The starting design was an antibody Fv against the VWFC domain of rat intestinal mucin-like protein. All structures and binding effects described here were computed, and none was measured.

Target: CGCVGPDNVPREFGEHFEFDCKDCVCLEGGSGIVCQPKKCARGNLTTCEEDGTYLVVEADPDDKCCNTTSCK

Starting design: VH: EVQLVQSGAEVKKPGASVKVSCKASGYIFTVYNIHWVRQAPGQGLEWIGYIDPHSGTPTYRRKFQGRVTMTADTSTSTVYMELSSLRSEDTAVYYCAREEYEGGREIDFVYWGQGTLVTVSS VL: DVQVTQSPSSLSASVGDRVTITCRSSQSLLFNGSYNALSWYLHKPGKAPQLLIYEASNRLSGVPDRFSGSGSGTDFTLTISSLQPEDFATYYCQQDYTVVRTFGQGTKVEIK

The two are predicted to dock like this:
């Protein structure tokens, strides 16, 4: 047994997959497919603390669902 | 009852490797990721990484990349963590831990193994 | 990595005292506008860590109601409303906003 999610692909219990920039898992016990927004490898800056720097937001070349942030 | 039972204490020399096991019971082994966390004497807790036992795919903290290997054996419901090129600062108690899902969201870390002391000394 | 820093590093208190421990994050932990990705643990020597609070304020089932968590964004507090002898331990905050989890350095609570 398993799950069928929004992509109509059969999934096994415990199977993790990405769909529409969400992390999804097929849970046991009748819960079905559960999705949440994808966590990214690094945190995101919203401001720069050091005077004279500014926030730079760039797409993560390794993950289109994530950005990298830095102060330059 | 969810249980994580780890292998016994290890004493190793610098440069060696150690492989710690974590046997899971009381749930469907492949549904939940298993994480590894360590505590060196007098220090706080340090996350090492996790493995998805369904796919066998691990994710490691960058500090340990290249020295740590995590594997899962679904036939025995056991996860292994191997740490190579041991140094004295790798002396620590190593824990496996399982996440949980509540209301569709991941919760770290509800279930823990009893810990495995790894001592690295010359 | 996202850093979390606790204060104080240690404290001494008597049974019955109200104890407050703070945790500050290097960035906001409010995930997707929905919840704060911060947990609190109790850790005694020779035992595994024990989860007390998840999502900043949710008490895990079975955890006594004298433990409470509060805060949002970057500043979080664990409160023990009436310290008991079994609460002598080291307490850790931990973030799971990113894939990489990080723990605070710990707060040792000693009972006078």
């Amino acid at each position: 047994c398993g799950c069928v999610g929004p992509d109509n692909v059969p999934r096994e219990f415990g199977e993790h997959f990405e769909f529409d920039c969400k992390d999804c898992v097929c849970l046991e016990g009748g819960s079905g497919i559960v999705c949440q927004p994808k966590k990214c490898a690094r945190g995101n800056l919203t401001t720069c603390e050091e005077d004279g720097t500014y926030l730079v937001v760039e797409a993560d070349p390794d993950d289109k669902c994530c950005n990298t942030t830095s102060c330059k | 009852e969810v249980q994580l039972v780890q292998s016994g204490a290890e004493v190793k020399k610098p440069g060696a490797s150690v492989k710690v096991s974590c046997k899971a019971s009381g749930y469907i082994f492949t549904v939940y990721n298993i994480h590894w966390v360590r505590q060196a004497p007098g220090q706080g807790l340090e996350w090492i990484g996790y493995i998805d036992p369904h796919s066998g795919t691990p994710t490691y903290r960058r500090k340990f990349q290249g020295r740590v290997t995590m594997t899962a054996d679904t036939s025995t419901s056991t996860v292994y963590m191997e740490l190579s090129s041991l140094r004295s600062e790798d002396t620590a108690v190593y824990y496996c831990a399982r996440e949980e899902y509540e209301g569709g969201r991941e919760i770290d870390f509800v279930y823990w193994g009893q810990g495995t002391l790894v001592t690295v000394s010359s | 990595d996202v850093q979390v820093t606790q204060s104080p590093s240690s404290l001494s208190a008597s049974v019955g005292d109200r104890v407050t421990i703070t945790c500050r994050s290097s960035q906001s932990l409010l995930f997707n506008g929905s919840y704060n990705a911060l947990s609190w643990y109790l850790h005694k020597p020779g035992k595994a860590p024990q989860l007390l609070i998840y999502e900043a304020s949710n008490r895990l089932s079975g955890v006594p109601d004298r433990f409470s968590g509060s805060g949002s964004g970057t500043d979080f507090t664990l409160t023990i409303s009436s310290l008991q002898p079994e609460d002598f331990a080291t307490y850790y905050c931990q973030q799971d906003y990113t894939v990489v989890r990080t723990f605070g350095q710990g707060t040792k609570v000693e009972i006078k």

Numbering is sequential along each chain; binder residues carry VH or VL, and unprefixed residues are the target's. The first two VH loops lay against Glu12 to Glu15 and Glu28, while VH Tyr101 rested on Val25 and Leu27 and hydrogen-bonded to His16. VL followed the stretch from Pro37 to Asn44, where Lys39 formed salt bridges with VL Asp96 and VH Glu106.

The first mutant had threonine in place of VH Ile28, which touched Glu28; tyrosine in place of VH Asn33, which grazed His16; and methionine in place of VL Phe31, which covered Pro37 and Lys39. Under these changes the predicted interface became far stronger, making this the baseline. The threonine hydrogen-bonded to Glu28, the tyrosine lay against His16, and the methionine kept Pro37. Either added VH contact could have helped.

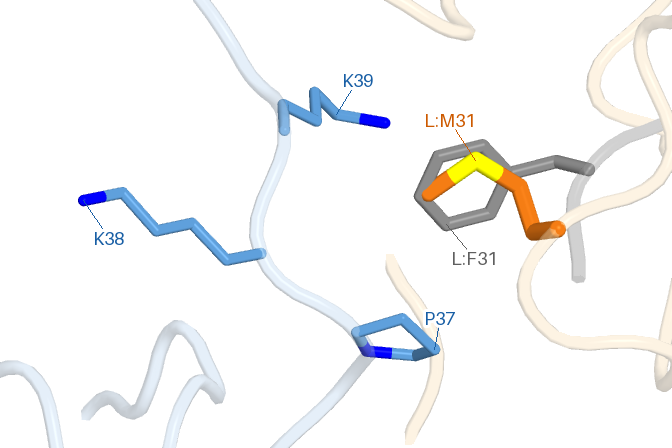
Methionine in place of VL Phe31 beside Pro37 to Lys39, with the old side chain gray, the new orange and the target blue. Only one of the repeated predictions is pictured each time, with dashes for its possible hydrogen bonds; the description keeps to bonds found in a majority of the models.

The next mutant put tyrosine in place of VH His54, which hydrogen-bonded to Glu12; alanine in place of VH Tyr101, on Val25, Leu27 and Val34; and glutamate in place of VL Tyr97, which brushed Lys39. Per the model, recognition was probably severely impaired. No reliable binding arrangement emerged, perhaps because alanine could not cover that hydrophobic patch.

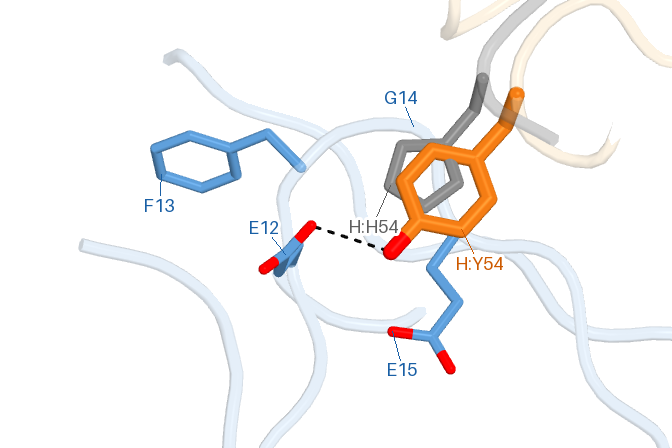
Tyrosine in place of VH His54, with Glu12 to Glu15.

Another tried isoleucine for VH Thr28 and alanine for VH Val31, both Glu28 contacts, with tyrosine for VL Met31, on Pro37, and glutamate for VL Arg101, against Lys39. Binding-wise, it was predicted to be greatly impaired. Its placement was uncertain, so contacts offered no explanation, but reversing the charge beside Lys39 did not rescue this combination.

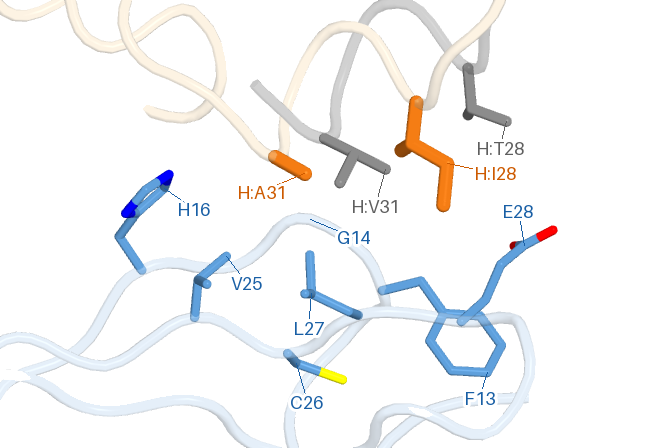
Alanine for VH Val31 and isoleucine for VH Thr28, with Phe13, Gly14 and Glu28.

Leucine in place of VH Tyr101, on the hydrophobic patch, came with tyrosine for VH Asp52, leucine for VH Gly104 and threonine for VH Arg105, which had skimmed His16, Val34 and Gln36 respectively. Carrying these, the binder was expected to attach far less firmly. The model could not settle its position; a nonpolar replacement for the ring was apparently insufficient in this company.

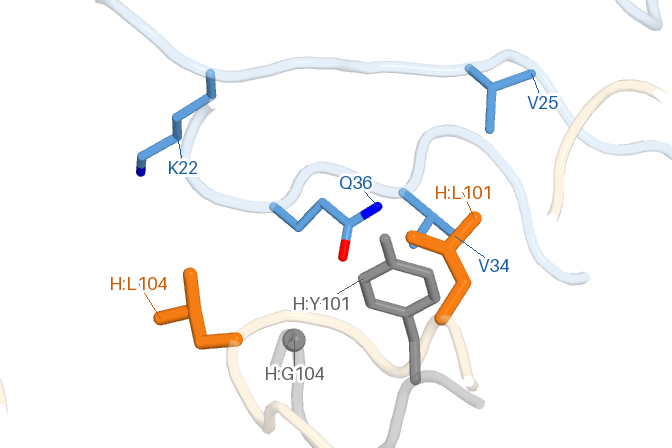
Leucines for VH Tyr101 and VH Gly104, with Lys22, Val25, Val34 and Gln36, the old binder overlaid on the new pose.

Asparagine in place of VH Tyr101 was combined with arginine for VH Val31, which touched Phe13, Gly14 and Glu28; tyrosine for VL Gln27, bonded to the Asn44 backbone; and glutamine for VL Thr98, near Arg42. This mutant was predicted to bind far less avidly than the baseline. Its contacts were unreliable, though a small polar group would plausibly suit Val25 and Leu27 poorly.

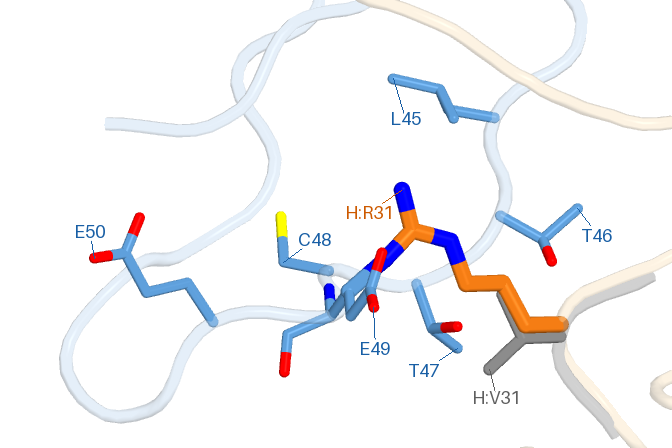
Arginine for VH Val31, with Leu45 to Glu50, the old binder overlaid on the new pose.

Valine in place of VH Tyr101 accompanied asparagine for VH Tyr33, on His16; serine for VH Glu106, which engaged Gln36 and Lys39; and tyrosine for VL Val99, backbone-paired with Cys40. These changes sharply compromised computed affinity, leaving no trustworthy arrangement. Every mutant lacking VH Tyr101 had fared badly, suggesting that its broad ring mattered, although it was never changed alone.

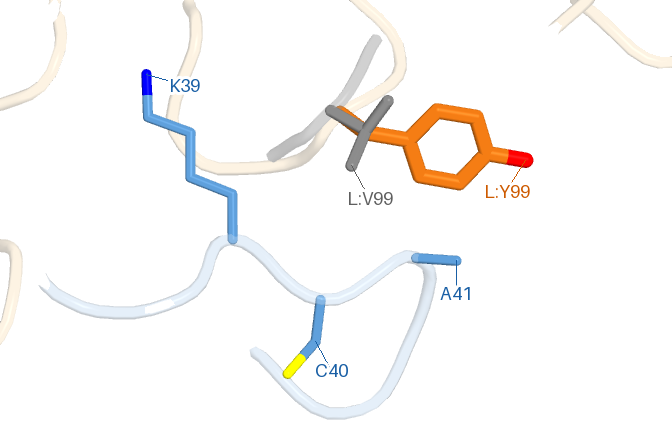
Tyrosine for VL Val99, with Lys39, Cys40 and Ala41.

Phenylalanine in place of VH His54, the Glu12 partner, came with changes at positions lacking steady contact: lysine for VH Thr57, isoleucine for VH Glu102 and glutamate for VL Ser34. Under these, the modelled interface became slightly stronger, and the mutant became the baseline. The phenylalanine lay along Glu12, Gly14 and Glu15, VL Glu34 grazed Pro37, and VH Tyr101 regained its His16 bond. Ring packing may have offset the lost bond to Glu12.

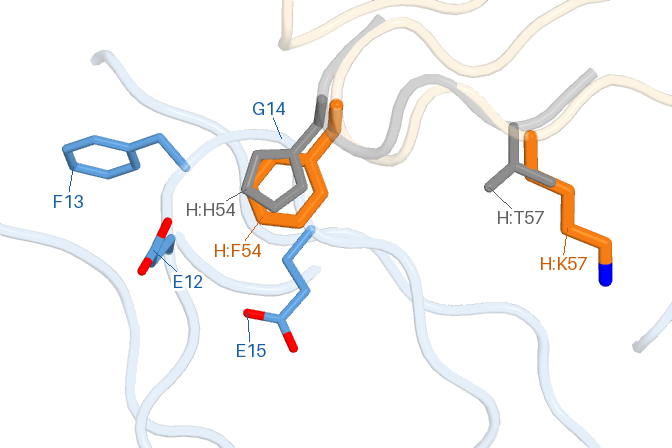
Phenylalanine for VH His54 and lysine for VH Thr57, with Glu12 to Glu15.

Next came lysine in place of VH Thr30, which brushed Phe13 and Gly14, and glycine in place of VL Asn32, on Pro37, plus asparagine for VL Gly33 and threonine for VL Val100, neither a steady contact. Per the model, recognition was probably slightly enhanced, and all were carried forward. The lysine approached Glu12, possibly adding weak attraction. The glycine largely released Pro37, while VL Glu34 settled against it and VL Met31 reached Lys39.

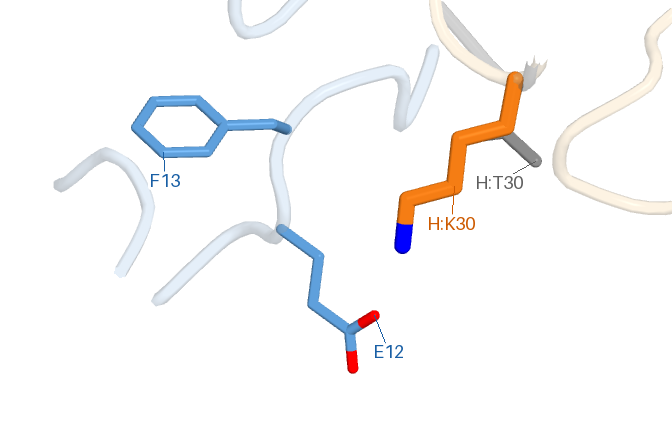
Lysine for VH Thr30, with Glu12 and Phe13.

Glutamine for VH Val31 and lysine for VH Phe54, both on Phe13 and Gly14, joined threonine for VH Glu106, bonded to Gln36, and serine for VL Gln27, bonded to Asn44. Binding-wise, the prediction was essentially unchanged, and the baseline stayed. The lysine kept the packing and formed a salt bridge with Glu12, the threonine held Gln36, and the glutamine shifted to Leu27 and Glu28. Other VL residues took over Asn44, so gains and losses perhaps cancelled.

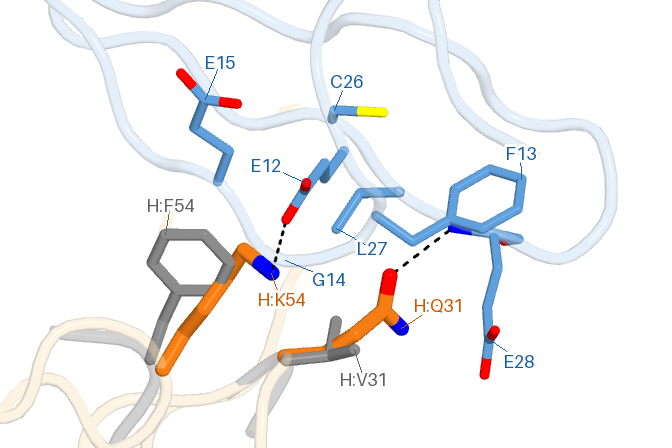
Glutamine for VH Val31 and lysine for VH Phe54, with Glu12 to Glu15, Leu27 and Glu28.

Leucine in place of VH Val31, on Phe13, Gly14 and Glu28, accompanied changes around Pro37: tyrosine for VL Met31, isoleucine for VL Gly32 and methionine for VL Tyr35, which also hydrogen-bonded to Gln36. Carrying these, the binder was expected to attach less firmly. The leucine lost Gly14, the new tyrosine missed Lys39, and the isoleucine and methionine made no lasting contact. A looser hold on Gln36 and Pro37 was a likely cause.

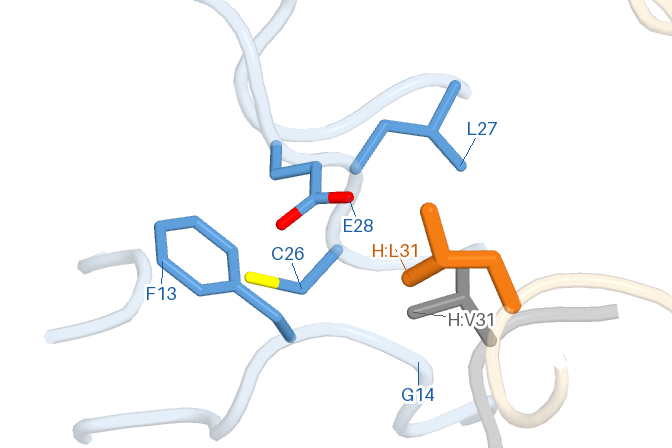
Leucine for VH Val31, with Phe13, Gly14 and Glu28.

Another mutant had tryptophan in place of VH Gly104, which skimmed Val34; asparagine for VH Tyr33, on His16; and serine for VL Gln27, on Gly43 and Asn44. It was predicted to bind about as well as the baseline and was not kept. The tryptophan met Val34 and the serine lay along Gly43 to Leu45, while contact with His16 faded. Either the new packing compensated or VH Tyr33 contributed little.

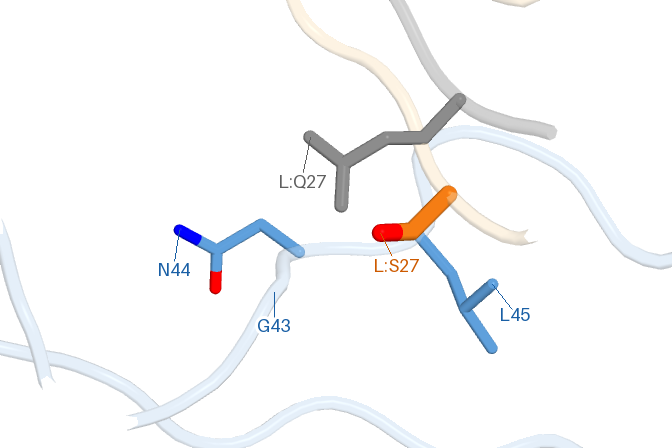
Serine for VL Gln27, with Gly43, Asn44 and Leu45.

Asparagines then replaced VH Tyr32, which lacked steady contact, and VH Phe54, which spanned Glu12 to Glu15, alongside threonine for VH Asp52, near His16, and arginine for VL Met31, on Pro37 and Lys39. These changes compromised predicted affinity. Although the threonine met His16 and the arginine bonded to the Pro37 backbone, VH Asn54 retained only Gly14. That shrinkage, or the positive charge added beside Lys39, may have been responsible.

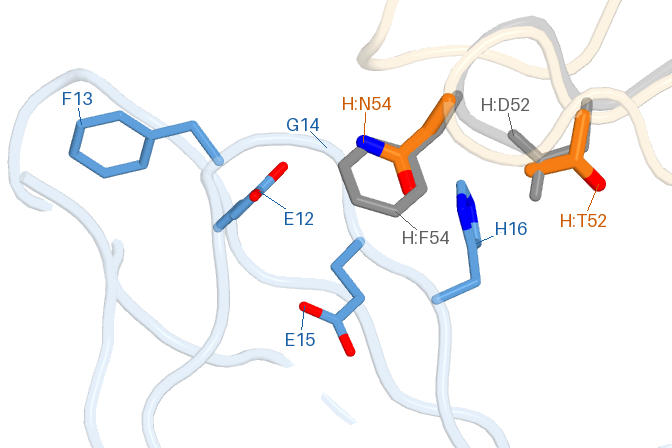
Asparagine for VH Phe54 and threonine for VH Asp52, with Glu12 to His16.

A mutant confined to residues bordering Pro37 put leucine in place of VL Met31, asparagine in place of VL Gly32 and serine in place of VL Glu34. Under these changes, the computed interface became weaker. The asparagine regained Pro37, but the leucine only grazed it, and both the serine and VL Tyr35 lost their packing there. Poorer enclosure of the proline ring probably explained the decline.

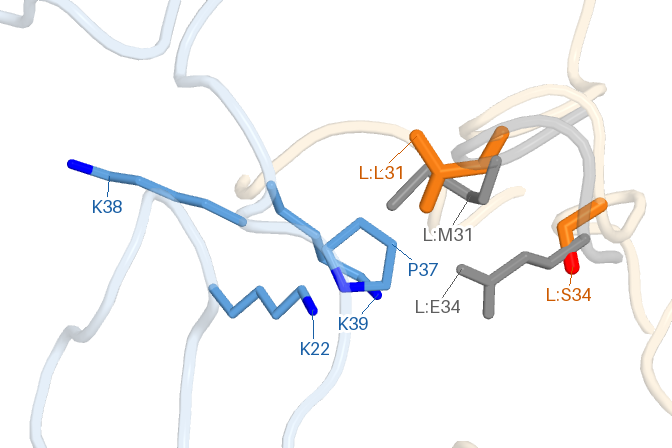
Leucine for VL Met31 and serine for VL Glu34, with Lys22 and Pro37 to Lys39.

Glutamines went in place of VH Lys30, near Glu12; VH Val31, on Phe13, Gly14 and Glu28; and VH Asp52, near His16. Per the model, recognition was probably impaired. VH Gln31 bonded to Glu28 but lost Gly14, VH Gln30 only brushed Gly14, and VH Gln52 had no stable partner. Since VH Gln31 had appeared in a neutral mutant, the other changes seemed likelier causes, though their faint contacts explained little.

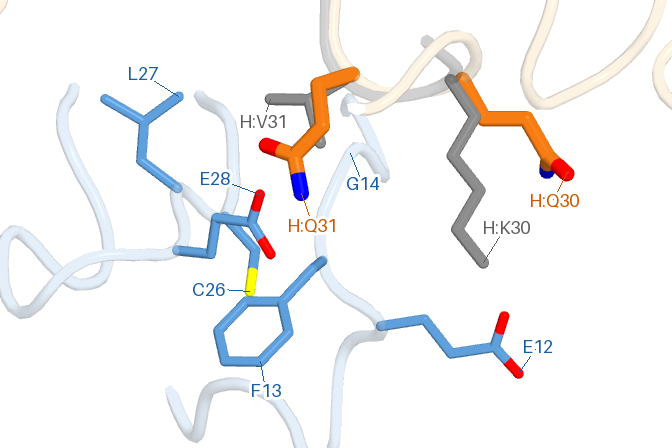
Glutamines for VH Val31 and VH Lys30, with Glu12 to Gly14 and Glu28.

A set of reversions put threonine in place of VH Lys30, near Glu12, and asparagine in place of VH Tyr33, on His16, with asparagine for VL Gly32 and serine for VL Glu34, both by Pro37. Binding-wise, this mutant was predicted to be impaired. His16 lost its packing partner and its bond to VH Tyr101, and Pro37 exchanged VL Glu34 for VL Asn32. The same VL pair had featured in another weaker mutant, which suggested it shared the blame.

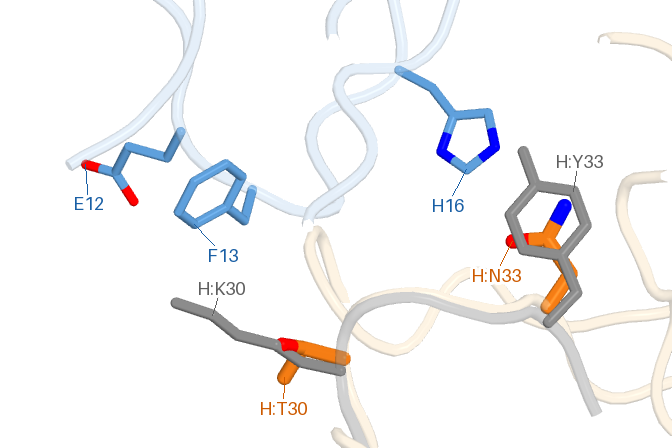
Threonine for VH Lys30 and asparagine for VH Tyr33, with Glu12, Phe13 and His16.

The best design was the eighth mutant, which also carried the changes of the first and seventh. It was predicted to bind far better than the start, with moderate confidence in its interface.

Final design: VH: EVQLVQSGAEVKKPGASVKVSCKASGYTFKVYYIHWVRQAPGQGLEWIGYIDPFSGKPTYRRKFQGRVTMTADTSTSTVYMELSSLRSEDTAVYYCAREEYIGGREIDFVYWGQGTLVTVSS VL: DVQVTQSPSSLSASVGDRVTITCRSSQSLLMGNEYNALSWYLHKPGKAPQLLIYEASNRLSGVPDRFSGSGSGTDFTLTISSLQPEDFATYYCQQDYTVTRTFGQGTKVEIK

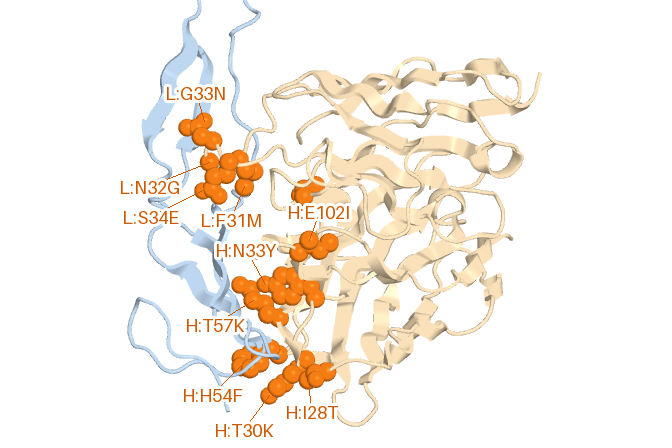
The final complex, with the target pale blue, the binder pale orange and side chains differing from the start as orange spheres.

The predictions favored aromatic cover from VH: above all VH Tyr101 over Val25, Leu27 and Val34, and less certainly VH Tyr33 on His16. VH position 54 suited a side chain able to span Glu12 to Glu15, as phenylalanine and lysine did, while compact VH Val31 fitted Phe13 and Gly14 and VH Thr28 offered Glu28 a hydrogen bond. In VL they favored enclosing Pro37 with VL Met31, VL Glu34 and VL Tyr35, alongside a small VL Gly32. The salt bridge from VL Asp96 to Lys39, never tested, and the backbone pairing of VL Val99 with Cys40 both persisted. The predictions argued against replacing VH Tyr101 or VH Asp52, uncovering Pro37, or adding positive charge beside Lys39. Because changes always came in groups, each single-position preference remained an inference.